# A nanobody against a Bacillota acyltransferase

The target was an acyltransferase from Bacillota: MLYRNTGLYLDSNQAVIEIGDHTFLNRRSEILCKQNVRIGSHCAISWDVTITDTDYHELEGTETTSPVVIGDHVWIGCRATILKGVTIGPGAVVAAGAVVSKDVPARTLVAGVPAKPIRDNVIWSL

The starting nanobody, numbered sequentially rather than by an antibody scheme: QVQLQESGGGLVQAGGSLRLSCAASGSLANALRMGWYRQAPGKQREFVAISYGDGTMYAGSVKGRFTISRDNAKNTVYLQMNSLEPEDTAVYYCNVDINSDNYWGQGTQVTVSA

Predicted complex (target, then binder):
């Protein structure tokens, strides 16, 4: 389910966005994809979320583009940003406004800028 | 702390095959993501293949030619590279994420001659 003013941007001929069943992106959320973004099933992506697999511009000492993988049953809070190369394990929760630059283990709550683990073994539902 | 050791690189002619191995010094049972990246001279390191949970993902340029796999009993990640092309020439790096800690190997050179 894609709500109003969501954007799926395929910024190269090789770009692939995959979204699993029963996942929604709420209002004004966007995916900026130059290579690969995968979102699993039963995810709740809140409003004004940005997911990008690329920095678009080079910074010495890191990859510019690296795949983003979001597992099943992940809740991403409003205004969160998911940056290049991040893998988010199943059942994880990203707090509102977080900037995620590192992988998030399964069933882990992360928060802040940059996002850091707050709680393990979380359970969330719609 | 986990240490990663790549092996299996070398010189091969176009159309050939190589199998890269990445042995970890600790358990990979809790690894969220395992993968291979590569860096050609004068270029940034780029994504090649990752394994995450029960899924895999490949860069478009290698899809259908390369296969990532793992052997949990040996704590080893593999990259089978078939139908190699000169454009595959690079240093190949193993990458593993365990508990939000990102580990890299030292790299193994793959050279594909025309």
């Amino acid at each position: 389910m894609l709500y109003r003013n969501t954007g799926l941007y395929l910024d190269s001929n090789q770009a692939v966005i995959e979204i699993g069943d029963h996942t929604f992106l709420n209002r004004r959320s966007e995916i900026l994809c130059k290579q690969n973004v995968r979102i699993g099933s039963h995810c709740a992506i809140s409003w004004d979320v940005t997911i990008t697999d690329t920095d678009y511009h080079e910074l010495e000492g890191t990859e510019t583009t690296s795949p983003v993988v979001i597992g099943d049953h992940v809740w991403i809070g409003c205004r969160a940003t998911i940056l290049k190369g991040v893998t988010i394990g199943p059942g994880a929760v990203v707090a509102a406004g977080a900037v995620v630059s590192k992988d998030v283990p399964a069933r882990t709550l992360v928060a802040g800028v940059p996002a850091k683990p707050i709680r393990d073994n979380v359970i969330w539902s719609l | 702390q986990v240490q990663l050791q790549e092996s299996g690189g070398g010189l091969v002619q176009a159309g050939g095959s190589l199998r890269l191995s990445c042995a970890a010094s600790g358990s990979l049972a809790n690894a969220l993501r395992m993968g291979w990246y590569r860096q050609a001279p004068g270029k940034q390191r780029e994504f090649v293949a990752i394994s995450y949970g029960d899924g895999t993902m490949y860069a478009g340029s290698v899809k259908g030619r390369f296969t990532i796999s793992r052997d949990n009993a040996k704590n080893t990640v593999y990259l089978q590279m078939n139908s190699l092309e000169p454009e595959d020439t690079a240093v190949y790096y193993c990458n593993v994420d365990i508990n939000s800690d990102n580990y890299w190997g030292q790299g193994t050179q793959v050279t594909v001659s025309a």

All structures and effects on binding described here were predicted computationally, not measured at the bench.

## CDR1 and CDR3 around the target's D103

With L32->F and R33->Y together in CDR1, the predicted interface was far worse than that of the starting nanobody, our first reference. Binder L32 had rested on target T87 and D103, while R33 hydrogen-bonded to T87 and formed a salt bridge with D103. The double mutant could not be placed reliably, so neither aromatic ring could be singled out.

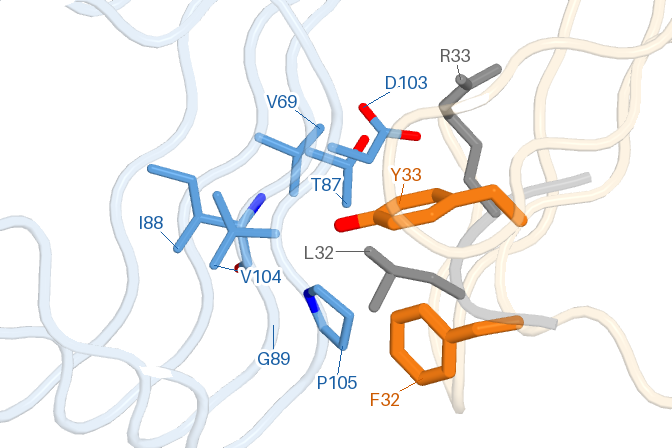
L32->F and R33->Y laid onto the earlier pose, with old side chains gray, new ones orange, and target residues, including T87 and D103, blue. The close-ups each come from a single predicted structure, whose polar contacts are dashed; the discussion ignores those that don't recur across predictions.

Under D97->R in CDR3, predicted binding improved, and this design became the reference. The aspartate had sat close to another negative charge, target D103. Arginine replaced that likely repulsion with a salt bridge and also hydrogen-bonded to the backbone of target G85. Binder R33 gave up its own bridge to D103 and gained hydrogen bonds to target S66 and the backbones of P67 and G85.

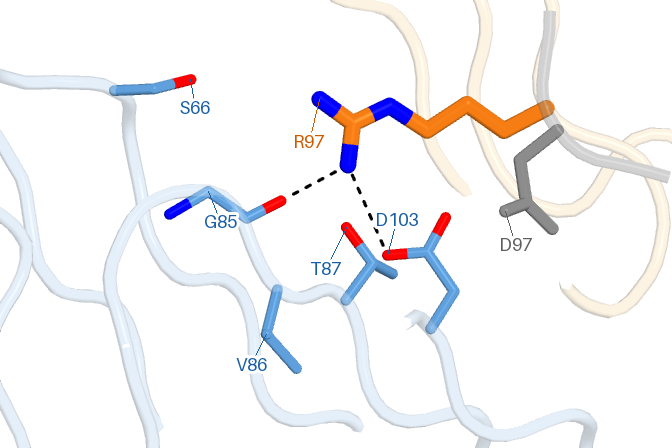
D97->R beside target G85, T87 and D103.

The N99->W mutation in CDR3 severely compromised predicted affinity. The asparagine had only grazed target D103 and P105, and tryptophan settled against P105. Meanwhile, the binder's framework lost the contacts of Y37 and R45 with target E63, along with Q44's bond to the T62 backbone, although Q44 gained one to E58. Accommodating the ring may have shifted the whole nanobody.

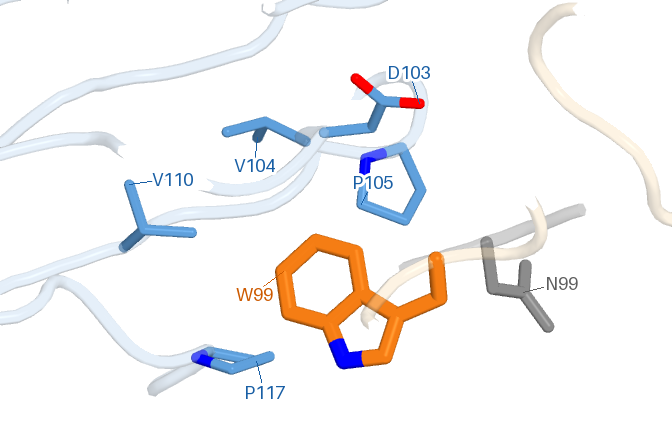
N99->W near target D103, P105 and P117.

For R33->P with M57->F in CDR2, the computed verdict was a heavy loss. Binder R33 had supplied a web of hydrogen bonds, and M57 had lain against target N36 and P67. No dependable pose emerged. Proline cannot make arginine's side-chain bonds, though the phenylalanine may also have contributed.

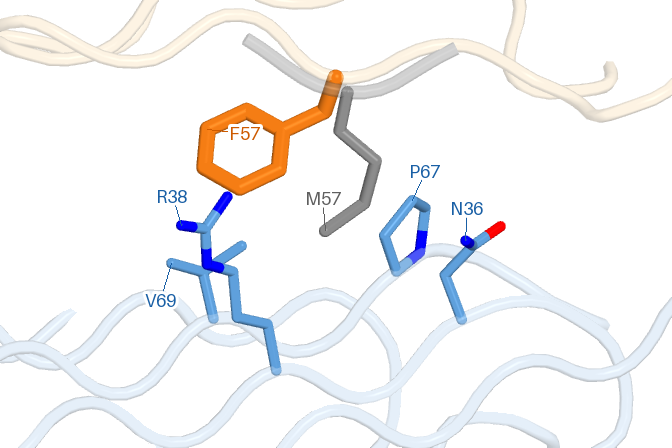
M57->F laid onto the earlier pose, with target N36, R38, P67 and V69.

The modelled interface for L32->W with Y58->F in CDR2 fell far below the reference. Binder position 32 moved from target P105 to T87, and position 58 went from brushing target N36 to bonding it through its own backbone. Despite new packing elsewhere, binder R33 lost its bonds to target S66, P67 and G85, suggesting that the bulky tryptophan disturbed its neighbour.

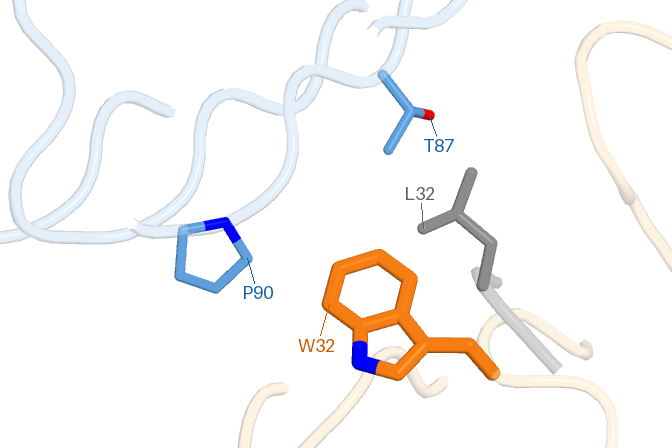
L32->W near target T87 and P90, with the old binder laid onto the new pose.

## The surface around the target's P105 and T87

Under S100->W in CDR3, binding was predicted to be better. Serine had hydrogen-bonded to the backbone of target D103, whereas tryptophan spread across P105, T108 and P117. Proline rings are good partners for an aromatic face, which plausibly outweighed losing that bond, binder R33's bond to target G85, and binder I50's packing on P67. The reference now carried R97 and W100.

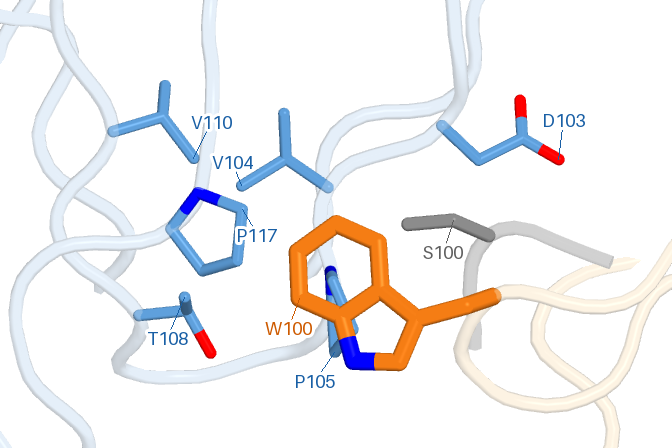
S100->W with target P105, T108 and P117.

The R33->M mutation sharply reduced expected affinity. Arginine had leaned on target T87 and hydrogen-bonded to both T87 and the P67 backbone; with methionine, the nanobody found no convincing placement. Methionine is also long and flexible, so the missing ingredient was probably arginine's charged, hydrogen-bonding tip.

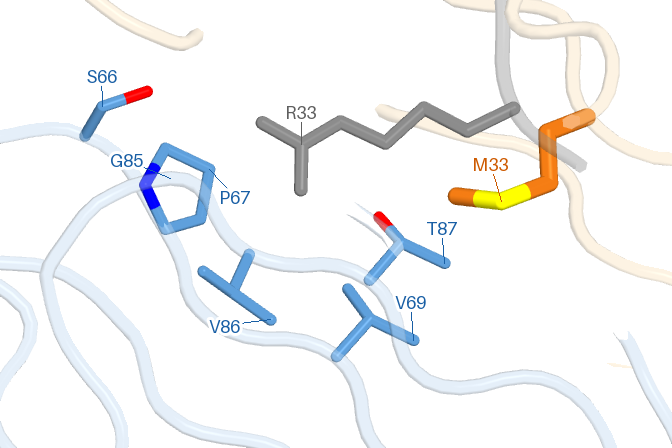
R33->M among target S66, P67, G85 and T87.

Pairing L32->I with D54->P in CDR2 returned a predicted loss. Isoleucine lay against target T87 and D103 instead of P105, while binder position 54 had no lasting target contact before or after. New contacts from binder R33, I50 and Y52 did not compensate. Either the departure from P105 or proline's constraint on the loop could have been responsible.

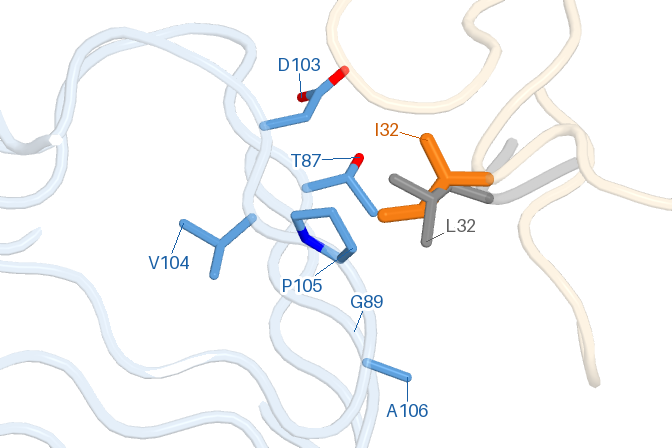
L32->I near target T87, D103 and P105.

With L32->F and T56->G in CDR2, the computed interface was much poorer than the reference. Again position 32 traded target P105 for T87, and binder W100 slipped off target T108, although binder Q44 and I50 gained contacts. Neither threonine nor glycine at 56 engaged the target steadily, so any cost there was presumably indirect, perhaps through a looser loop.

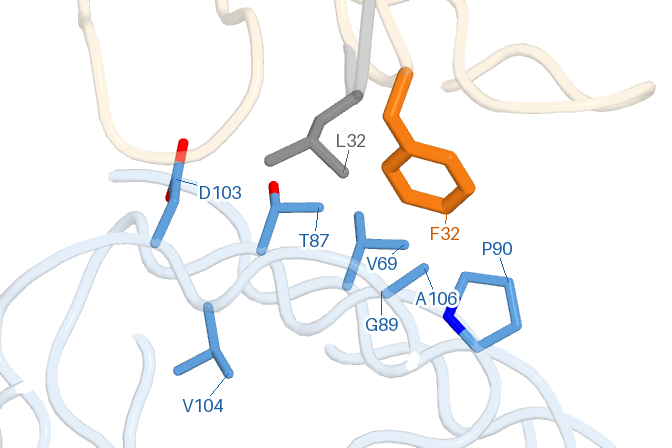
L32->F with target T87, G89, P90 and D103.

Under R33->N and M57->I, predicted binding was far worse. Asparagine kept a hydrogen bond to target T87 but lost the packing there and the bond to the P67 backbone, probably for lack of reach. Isoleucine held target N36 but exchanged P67 for R38, and binder W100 again left T108. The two mutations' shares could not be separated.

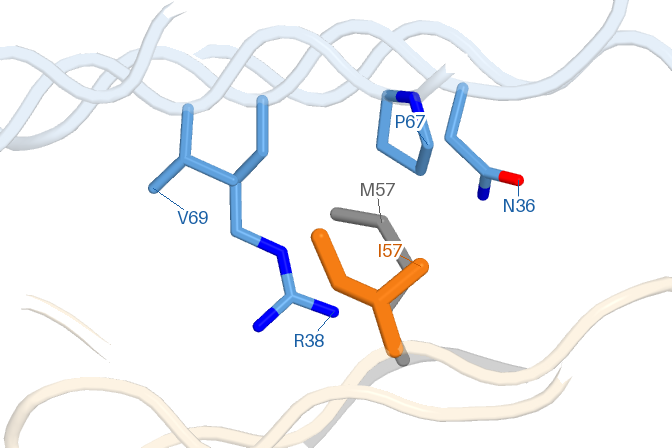
M57->I beside target N36, R38, P67 and V69.

## CDR2 and neighbouring CDR1

Together, the CDR2 mutations I50->A and Y58->F boosted predicted affinity, and both joined R97 and W100 in the reference. Binder I50 had only skimmed target P67 and V69, and alanine made no steady contact; position 58 stayed at the fringe of target N36. Binder M57 gained packing on V69, possibly because alanine left it room. The contacts explained little more, and neither mutation could take sole credit.

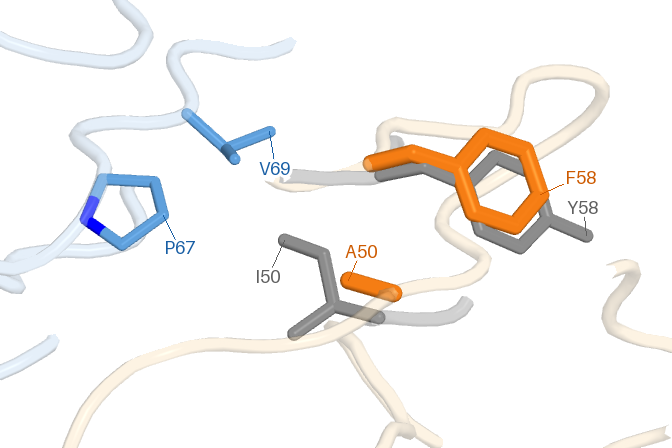
I50->A and Y58->F, with target P67 and V69.

For L32->I alone, the modelled verdict was a loss. Leucine in this reference spanned target T87 and P105, while isoleucine kept only T87. The two are equal in size, so branching nearer the backbone seemed enough to spoil the fit. The aromatic replacements that could be placed had also missed P105.

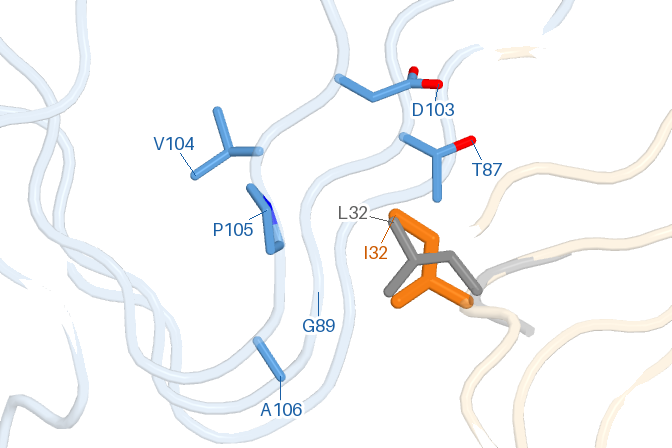
L32->I alongside target T87, V104 and P105.

The interface with M57->S was predicted to be far weaker than the reference. Methionine had covered target N36, P67 and V69, but serine scarcely reached N36, and binder Q44 lost its bond to the target T64 backbone. A short polar side chain probably left the nonpolar patch at P67 and V69 poorly covered.

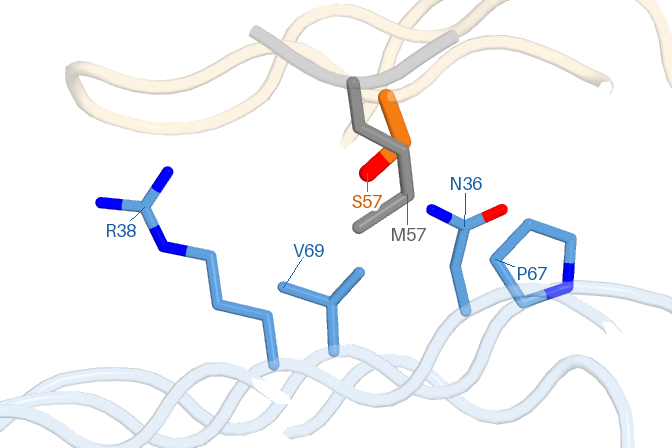
M57->S near target N36, P67 and V69.

Under Y52->Q in CDR2, computed binding dropped steeply. Tyrosine had lain against target R38 and V69, and glutamine retained only V69. Binder Q44 again lost its bond to the T64 backbone, and gains elsewhere, including a bond from the binder T56 backbone to R38, were not enough. The flat ring likely gave the target arginine a surface that glutamine could not.

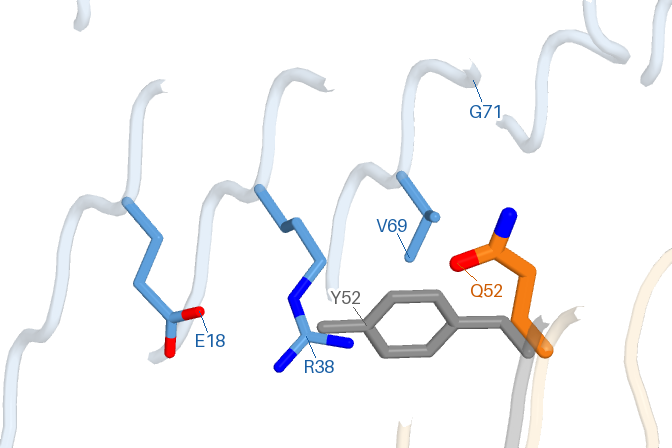
Y52->Q with target E18, R38 and V69.

The R33->T mutation badly compromised modelled affinity. Threonine still touched target T87 but hydrogen-bonded to neither T87 nor the P67 backbone. Taken with the other replacements, this suggested that the position needed both length and hydrogen-bond donors.

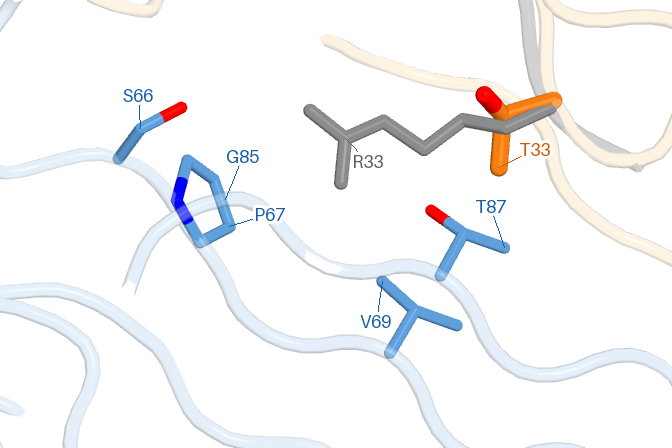
R33->T beside target P67, G85 and T87.

For L32->R, the prediction was a large loss. Leucine had nestled against target T87 and P105, and the arginine variant gave no trustworthy pose to inspect. A long, charged side chain was presumably a poor match for this small, largely nonpolar contact.

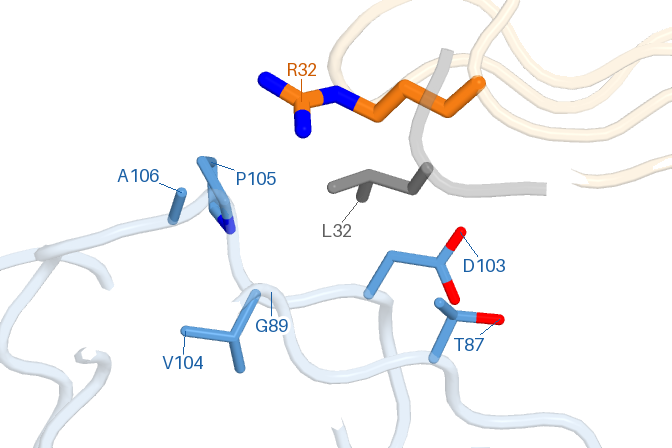
L32->R near target T87, D103 and P105.

With F58->K, the predicted interface was about equal to the reference, which kept F58. Both side chains made only glancing contact with target N36, and binder R33 picked up packing on target V69. Tolerance of such different chemistry suggested that position 58 contributed little directly.

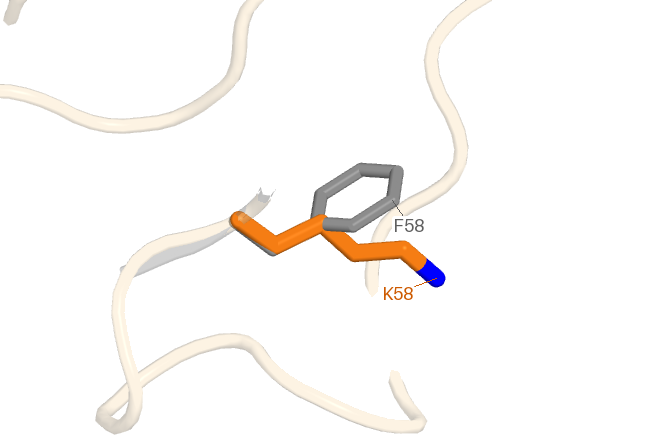
F58->K, with no target residue close enough to be drawn.

## The interface as a whole

The best design carried I50->A, Y58->F, D97->R and S100->W. It had a confidently modelled interface and was predicted to bind far better than the starting nanobody.

Its sequence: QVQLQESGGGLVQAGGSLRLSCAASGSLANALRMGWYRQAPGKQREFVAASYGDGTMFAGSVKGRFTISRDNAKNTVYLQMNSLEPEDTAVYYCNVRINWDNYWGQGTQVTVSA

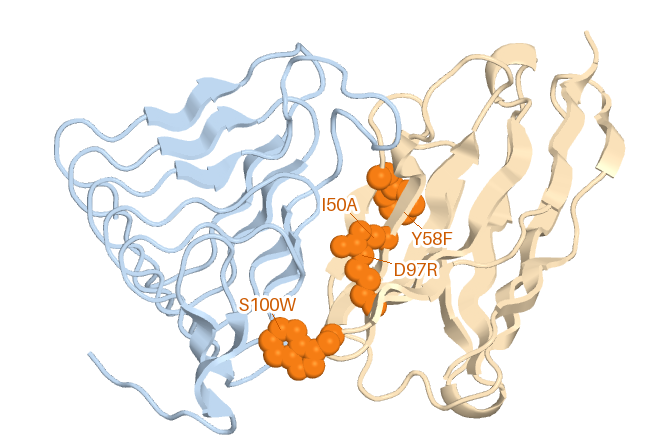
The final complex, with the target pale blue, the binder pale orange, and side chains that differ from the start as orange spheres.

In CDR3, the predictions favored a positive charge at binder position 97, opposite target D103, and a broad aromatic at 100, over target P105, T108 and P117. In CDR1, they preferred leucine at 32, spanning target T87 and P105, and arginine at 33, bonding to T87 and the P67 backbone. In CDR2, they favored tyrosine at 52 against target R38 and V69, and a flexible, nonpolar methionine at 57 across N36, P67 and V69. Alanine at 50 helped as part of a pair with F58, while 58 also tolerated lysine.

The binder's framework was never mutated but completed the interface: Y37 met target S66, Q44 met E58, T62 and T64, R45 paired with E63, and F47 covered Q35 and P67.

The predictions argued against an acidic residue facing target D103, replacing binder L32 or R33, putting smaller polar residues at 52 or 57, and placing tryptophan at 99, where a new local contact came with the loss of established framework ones.